The target is a phage tail protein from Sphingomonadaceae.

Target sequence: MTDATTIDLRTVTLDTPVMRGEQTIASLQVRKPHGGELRGLSLSALLNLEYVALETLLTRVTIPPLIKQEVASLDPSDLIQLGSEIMDFLLPKAAKEALSPNG

Starting binder: NIIDEINRLERRRRALQKKIRYFQKLLRFLERAGDDDDDADDEVAAAFSELFGGDGDPAEARRLFASRIRIILRIFIKIHARLSRRIRRLRRAA

Folding the sequences together gives this model.
């Protein structure tokens, strides 16, 4: 009854679009990872923005899903933008709520 | 179509500015949380400790997040400056 089907999606506009044949991917959505999608990944590695950890997770949580070769070709600024959304998803909710008195 | 490109870049710059402001607030909060007697600080510390399986020092977890947010902010500010220069160039060409 009160179930909302909304998914928390973060839209990231790429500084350098990804070329997929004749298609151009100029923006992506990033969703919150499920626990199973963190399998094989170190939380510490993700928080340190280590490339291999980011690459692995980005192939799982981007919409449309990127492949490893596409992640490897991302502009560094775009990689950091995507990593910032993952960082924000990992940040404890209590810390985010402490920032906003109204929320 | 120069006008469409200007509009696209302006939307992107506005979104980035919102993210910069959010992360600046977060960074200020994380850097201040070492020396106050706010009850919410205790709950935040517990949440950071639980994030690392209860085994980590919450203050170190908080400092790790702050360190990485500081790096992200530096890069976002550079991107914002590049967007602003590109918008200015396109406006002159329009």
């Amino acid at each position: 009854m009160t179930d909302a089907t909304t998914i928390d999606l973060r839209t990231v506009t790429l500084d350098t679009p990804v070329m997929r044949g004749e298609q151009t991917i100029a923006s992506l959505q990033v969703r919150k990872p499920h626990g199973g999608e963190l399998r094989g990944l170190s939380l510490s590695a993700l928080l340190n923005l280590e490339y291999v950890a980011l690459e692995t997770l980005l192939t799982r949580v981007t919409i449309p899903p990127l492949i490893k070769q596409e992640v490897a070709s991302l502009d560094p600024s775009d990689l950091i933008q995507l990593g910032s959304e993952i960082m924000d998803f990992l940040l404890p909710k209590a810390a985010k709520e402490a920032l906003s008195p109204n929320g | 179509n120069i006008i469409d490109e200007i509009n696209r870049l302006e939307r992107r710059r506005r979104a980035l500015q919102k993210k910069i402001r959010y992360f600046q607030k977060l960074l200020r909060f994380l850097e201040r949380a070492g020396d106050d007697d706010d009850d919410a600080d205790d709950e935040v510390a517990a949440a950071f400790s639980e994030l690392f399986g209860g085994d980590g020092d919450p203050a170190e977890a908080r400092r790790l997040f702050a360190s990485r947010i500081r790096i992200i902010l530096r890069i976002f500010i550079k991107i914002h400056a590049r967007l602003s220069r590109r918008i200015r160039r396109l406006r002159r060409a329009a």

All structures here are computed rather than measured, and each effect on binding is a prediction drawn from how a model rates the interface.

What does Lys25→Arg/Phe29→Asp/Ala47→Gln/Ile75→Pro do to the starting binder?

The mutant is a far poorer predicted binder and cannot be placed reliably on the target. Originally, Phe29 in helix 1 rests on target Ala98 and Leu99, and Ile75 in helix 3 on target Ile80. A charge against nonpolar groups and a proline within a helix are both plausible causes, though neither is isolated.

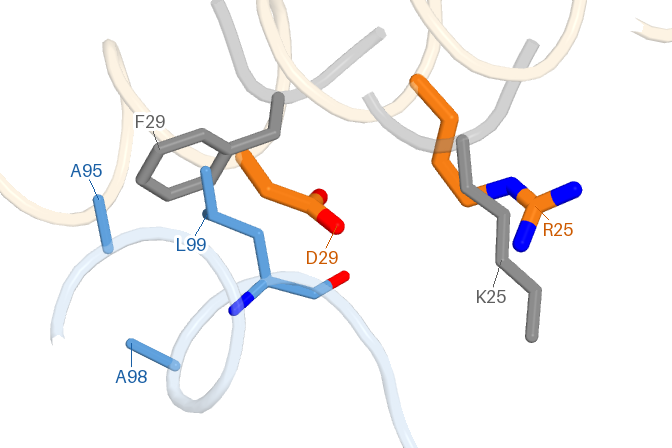
Phe29→Asp and Lys25→Arg near target Ala95, Ala98 and Leu99, with old side chains gray, new ones orange and target residues blue. Throughout, dashed lines are the polar contacts of just the one model drawn; a bond that most other predictions lack is treated as absent in the text.

How does Glu50→Pro/Arg68→Ala fare?

Predicted binding is about unchanged, so the starting design remains the current lead. Position 50 in helix 2 has no lasting target contact either way. In helix 3, Ala68 keeps the arginine's contacts with target Leu47 and Met87 while losing Asn48, which suggests that the long charged side chain is dispensable.

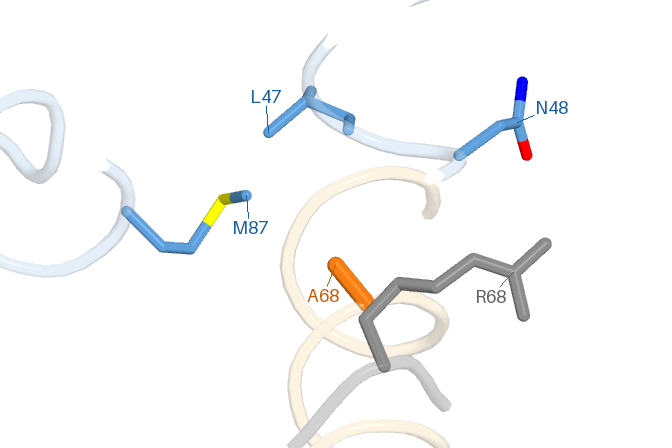
Arg68→Ala beside target Leu47, Asn48 and Met87.

What about Tyr22→Asn/Val44→Lys/Ile72→Gln/Phe76→His?

These mutations are predicted to impair binding severely, leaving no trustworthy pose. In the current lead, Tyr22 hydrogen-bonds to target Asp88 and lies against Leu99, while binder Val44, Ile72 and Phe76 supply nonpolar packing. Polar replacements across all three helices probably remove too much of that surface.

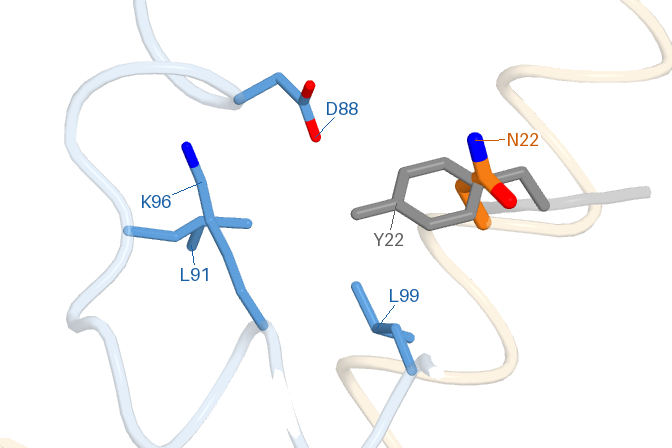
Tyr22→Asn among target Asp88, Leu91, Lys96 and Leu99.

What happens with Val44→Ala alone?

The mutant is predicted to bind more weakly. In helix 2, valine sits against target Ala94 and Ala95, whereas alanine only grazes Ala94, and binder Phe48 also loses target Leu91. In this setting, the smaller side chain seems to loosen the local packing.

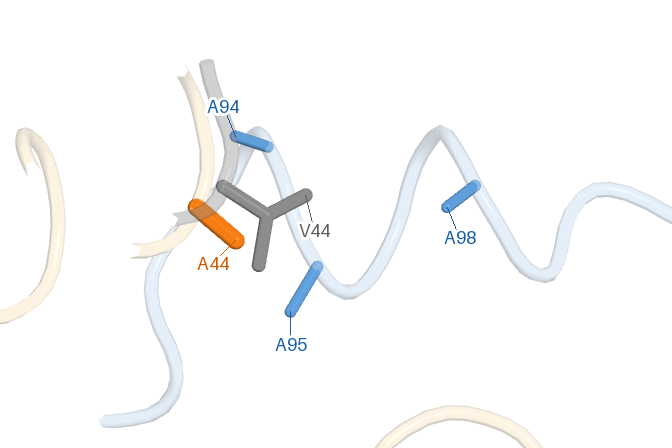
Val44→Ala facing target Ala94, Ala95 and Ala98.

How does the interface respond to Ala47→Tyr/Phe65→Tyr/Arg68→Tyr/Ile79→Phe?

Predicted binding falls sharply, and no dependable complex emerges. Phe65 in helix 3 ordinarily nestles among target Leu47, Met87, Leu90 and Leu91, a greasy patch where an added hydroxyl may be costly to bury. The three new rings elsewhere could also crowd the interface.

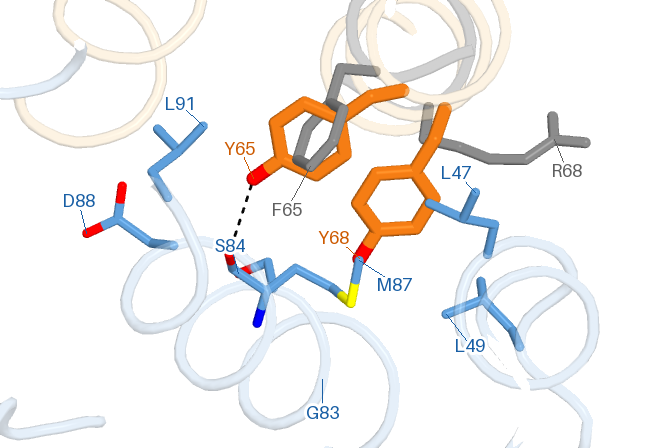
Arg68→Tyr and Phe65→Tyr near target Leu47, Leu49, Met87 and Leu91.

What comes of Phe48→Leu/Arg68→Ala?

This is a better predicted binder, and it becomes the current lead. Leu48 in helix 2 keeps target Pro92 but gives up Leu91 and Ala95, and binder Ala68 retains only target Met87. Meanwhile, binder Leu64, Ile71 and Ile72 gain target Ser44, Leu49 and Met87, respectively. Smaller side chains may let the helices settle differently, although the same gains accompany Glu50→Pro/Arg68→Ala without benefit.

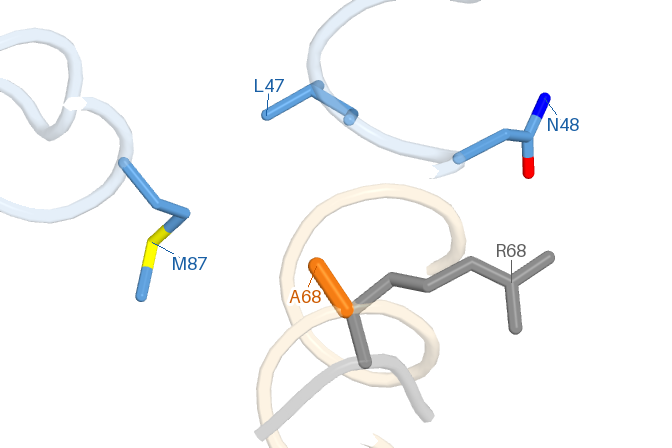
Arg68→Ala with target Leu47, Asn48 and Met87.

Where does Leu51→Met/Ile79→Met/Arg82→Ala/Arg86→Ile leave the design?

It is predicted to bind more weakly. Met51 reaches beyond target Leu43 to Leu90 and Pro92, and binder Met79 preserves the isoleucine's contacts. However, replacing the two helix 3 arginines removes their salt bridges to target Asp15, a loss that may outweigh the extra packing.

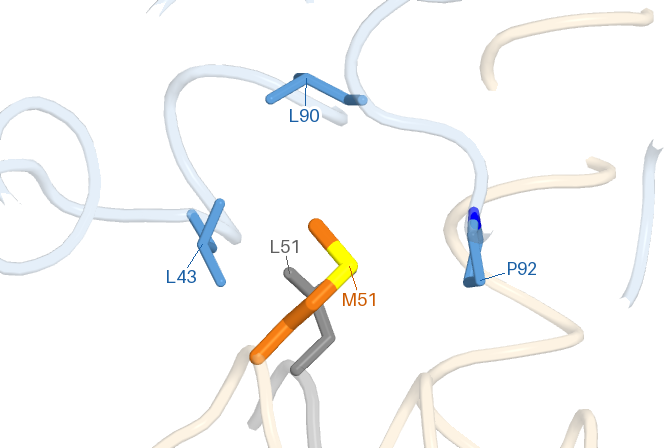
Leu51→Met against target Leu43, Leu90 and Pro92.

What is the effect of Ile75→Thr?

The mutation is predicted to improve binding and is carried forward. Threonine meets the same target residues as isoleucine, Ser77 and Ile80, while binder Arg86 loses its salt bridge to target Asp15. The contacts offer no clear explanation, though a side chain with both a hydroxyl and a methyl may suit this partly polar spot.

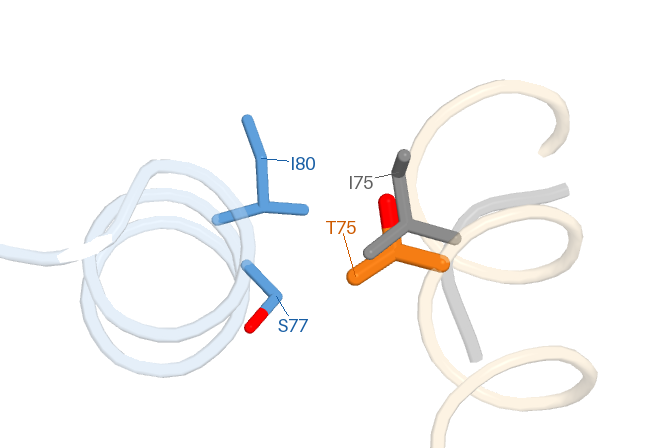
Ile75→Thr beside target Ser77 and Ile80.

And Phe29→Leu by itself?

The result is a poorer predicted binder. The ring spans target Ala95, Ala98 and Leu99, but leucine holds only Leu99, and binder Glu43 and Val44 both lose target Ala94. With these neighbours, leucine apparently covers too little of the target helix.

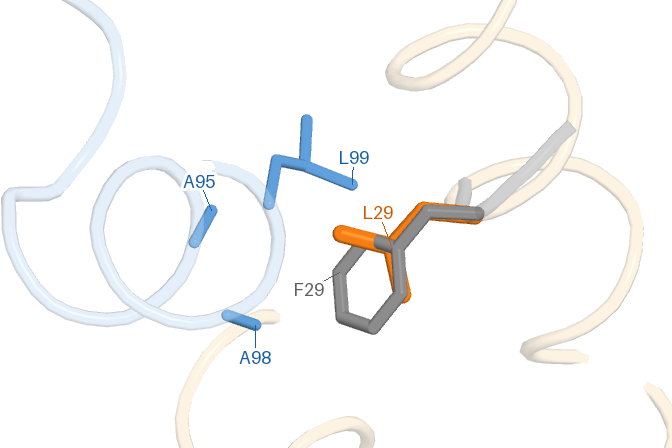
Phe29→Leu opposite target Ala95, Ala98 and Leu99.

How does Lys25→Arg/Phe29→Leu/Leu64→Gln/Ile71→Leu compare?

The mutant is predicted to bind more tightly and takes over as the current lead. Where lysine only brushes target Leu99, Arg25 hydrogen-bonds to its backbone, and binder Leu29 here reaches target Ala98 as well as Leu99. In helix 3, position 71 shifts from target Leu49 to Ile80, while position 64 gives up target Ser44 and Leu47. Since Phe29→Leu alone is unfavorable, its companions presumably compensate, perhaps through the new hydrogen bond.

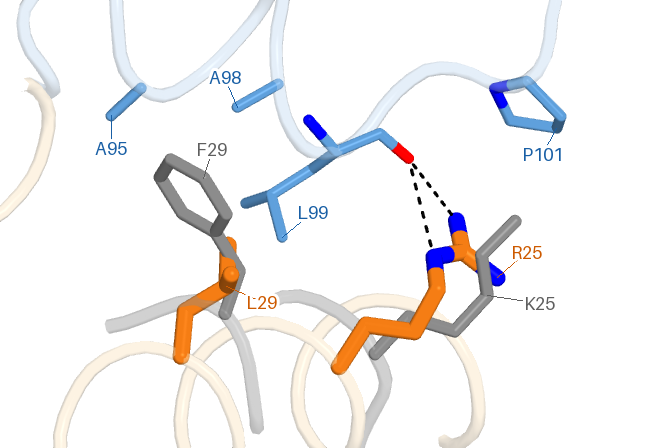
Phe29→Leu and Lys25→Arg near target Ala95, Ala98, Leu99 and Pro101.

What follows from Tyr22→Glu/Ile72→Ser?

The pair is predicted to impair binding greatly, and the mutant's placement is uncertain. Glutamate would put a negative charge near target Asp88, the tyrosine's hydrogen-bond partner. Serine would likely leave a gap where isoleucine fits among target Leu49, Ile80, Ser84 and Met87. Either could be responsible.

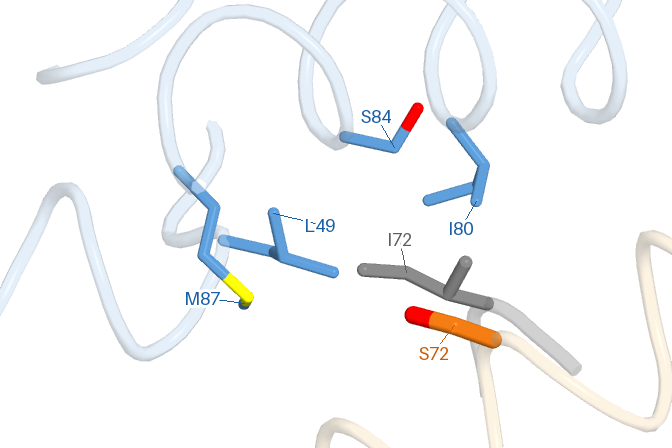
Ile72→Ser, laid onto the earlier design's pose, among target Leu49, Ile80, Ser84 and Met87.

What does Arg8→His/Arg12→Tyr/Gln64→Met/Arg82→His bring?

It gives a much poorer predicted binder. Arg12 in helix 1 and Arg82 in helix 3 both form salt bridges with target Asp15, and neither replacement does. Tyr12 instead hydrogen-bonds to target Gln81, and binder Met64 meets target Ser44 and Leu47. These gains seem unable to offset the lost charge pairs and the disappearance of binder Arg25's hydrogen bond.

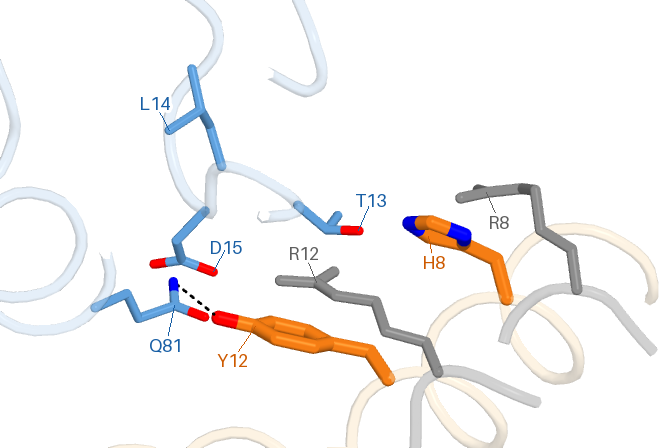
Arg12→Tyr and Arg8→His near target Thr13, Leu14, Asp15 and Gln81.

How does Leu29→Phe/Glu43→Ile/Ala47→Met/Ala68→Met turn out?

The mutant is predicted to bind more weakly. In helix 2, Ile43 picks up target Ala98 and Met47 adds target Ala95, while binder Phe29 and Met68 keep their predecessors' partners. Elsewhere, binder Leu26 loses target Leu91 and binder Ile72 loses target Leu49, so the added bulk may disturb existing packing.

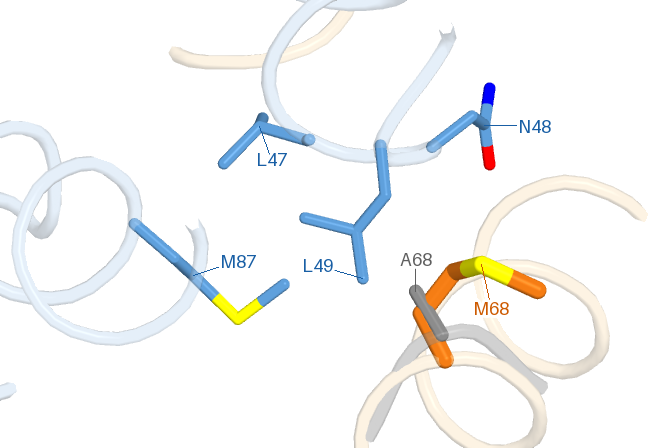
Ala68→Met beside target Leu47, Asn48, Leu49 and Met87.

What about Ala40→Glu/Phe52→Leu/Thr75→Val/Ile79→Thr?

Binding is predicted to be far weaker. Glu40 lies in a loop without a stable target contact, and Val75 retains target Ser77 and Ile80. Position 52 loses its hold on target Ser44, and position 79 on target Gln81. These modest changes do not fully explain so large a drop.

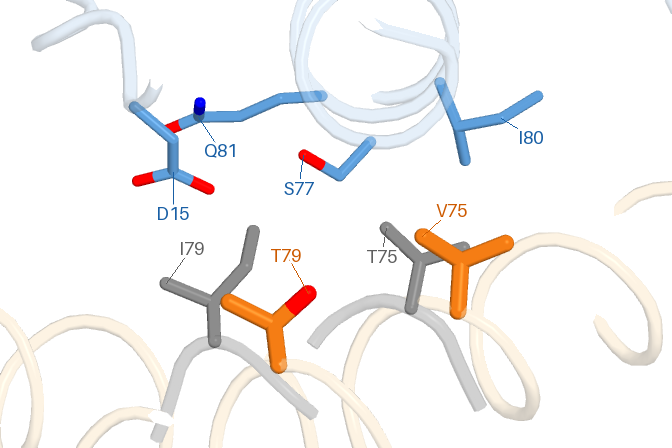
Thr75→Val and Ile79→Thr near target Asp15, Ser77, Ile80 and Gln81.

What does Asn1→Ser/Val44→Ala do?

The pair is predicted to improve binding, and both mutations join the current lead. Position 1 has no lasting target contact, and Ala44 trades valine's packing against target Ala95 for glancing contacts with Ala94, Ala95 and Ala98. Binder Leu29 now reaches target Ala95, and binder Gln64 hydrogen-bonds to target Asn48. As Val44→Ala is unfavorable in the starting design, its effect may depend on the leucines now at 29 and 48, though a role for Ser1 cannot be excluded.

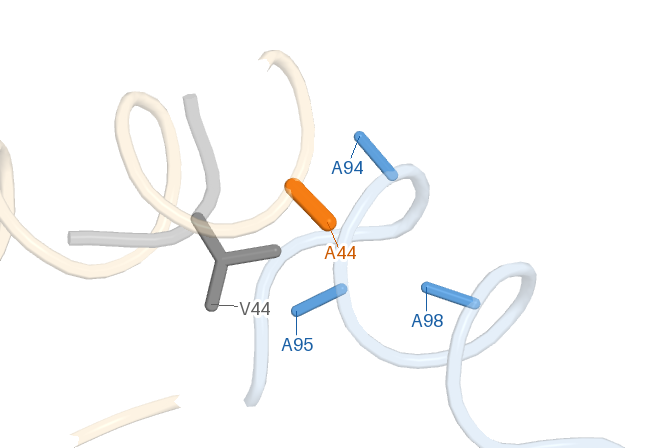
Val44→Ala next to target Ala94, Ala95 and Ala98.

How does Phe52→Leu/Ile79→Val fare?

It is predicted to bind about as well, and the current lead stays. Phe52 has no persistent target contact to lose by now, while Val79 exchanges packing against target Gln81 for faint contacts with Asp15 and Ser77. A smaller nonpolar residue seems tolerable at both positions.

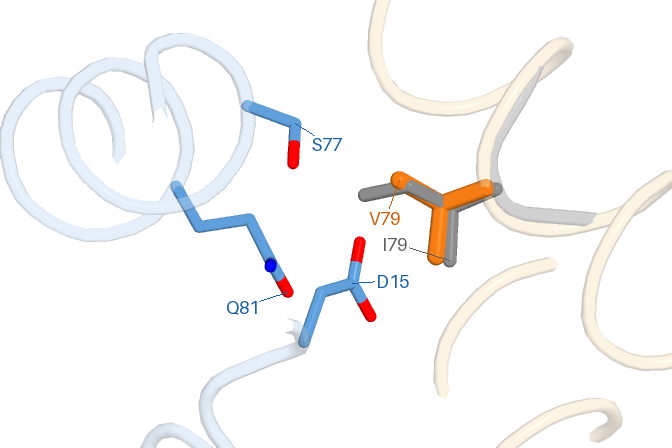
Ile79→Val near target Asp15, Ser77 and Gln81.

What happens with Leu48→Ile/Leu51→Ile/Phe65→Asn/Phe76→Ile?

The mutant is a far poorer predicted binder. Both new isoleucines in helix 2 make contact with the target, but helix 3 loses ground. Asn65 only skims target Leu47 and Asn48, where phenylalanine presses against Leu47 and Met87, and binder Ile76 scarcely reaches target Gln81. Losing these rings is a likely cause.

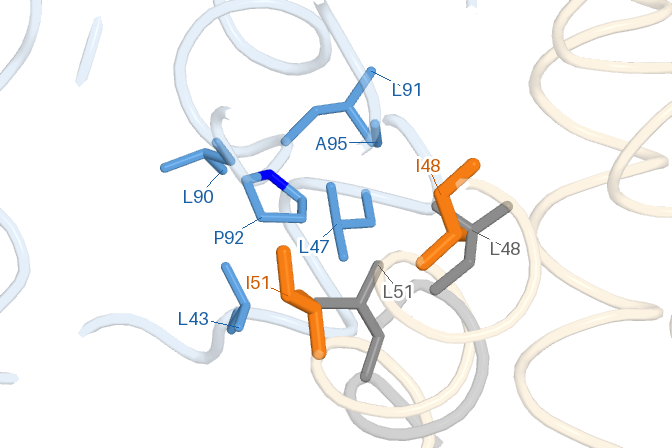
Leu51→Ile and Leu48→Ile near target Leu47, Leu91, Pro92 and Ala95.

What is the effect of Arg25→Met/Leu26→Lys/Phe65→Tyr/Leu71→Ala?

The set is predicted to impair binding heavily, with no reliable pose to inspect. Methionine cannot make Arg25's side-chain hydrogen bond, Lys26 would bring a charge to target Leu91 and Leu99, and binder Ala71 may fall short of target Ile80. Phe65→Tyr again accompanies a large loss, but is never tested alone.

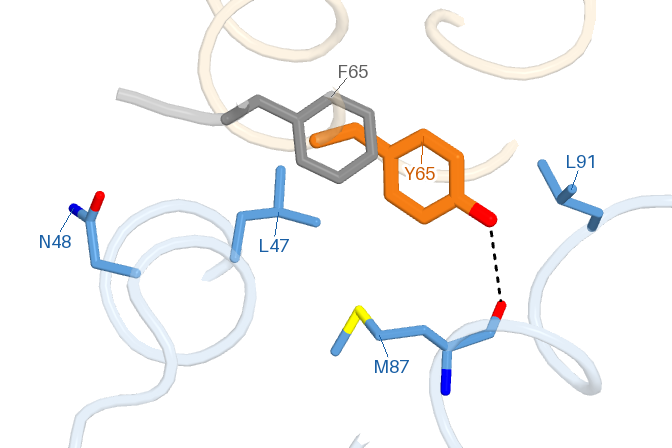
Phe65→Tyr among target Leu47, Asn48, Met87 and Leu91.

Which design comes out best overall?

It carries Asn1→Ser/Lys25→Arg/Phe29→Leu/Val44→Ala/Phe48→Leu/Leu64→Gln/Arg68→Ala/Ile71→Leu/Ile75→Thr. Its interface is confidently modelled, and it is predicted to bind far more tightly than the starting design.

Final binder: SIIDEINRLERRRRALQKKIRYFQRLLRLLERAGDDDDDADDEAAAALSELFGGDGDPAEARRQFASAIRLILRTFIKIHARLSRRIRRLRRAA

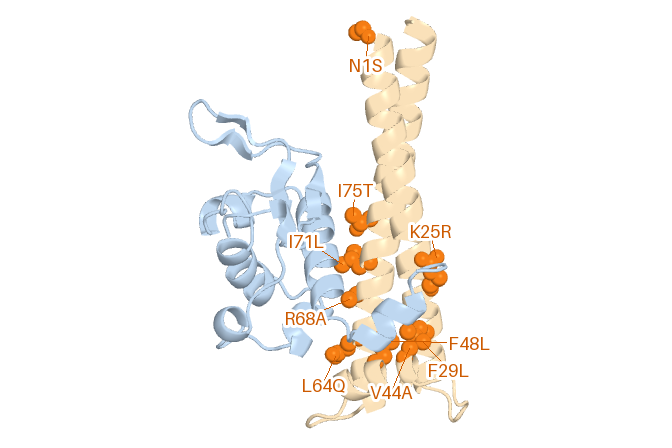
The whole final complex, with the target pale blue, the binder pale orange and side chains that differ from the start as orange spheres.

What does this target want from a binder?

The predictions favor a nonpolar core. Binder Leu26 and Leu29 cover target Leu91, Ala95 and Leu99, and binder Leu51 meets target Leu47 and Pro92. From helix 3, Phe65, Ile69, Leu71 and Ile72 cover target Leu47, Leu49, Ile80 and Met87, while binder Phe76 and Ile79 lie against target Gln81.

Around that core, they favor matched polar partners: arginines at 12 and 82 for target Asp15, lysine at 19 for target Glu85, tyrosine at 22 for target Asp88, arginine at 25 for the backbone of target Leu99, and glutamine at 64 for target Asn48. Threonine is preferred to isoleucine at 75, alanine suffices at 68, and the best size at 29 and 44 appears to depend on their neighbours.

Mostly on the evidence of combined mutations, the predictions argue against stripping target Asp15 of its arginine partners, putting charged or polar groups into the core, placing proline in helix 3, and adding bulk where alanine already fits.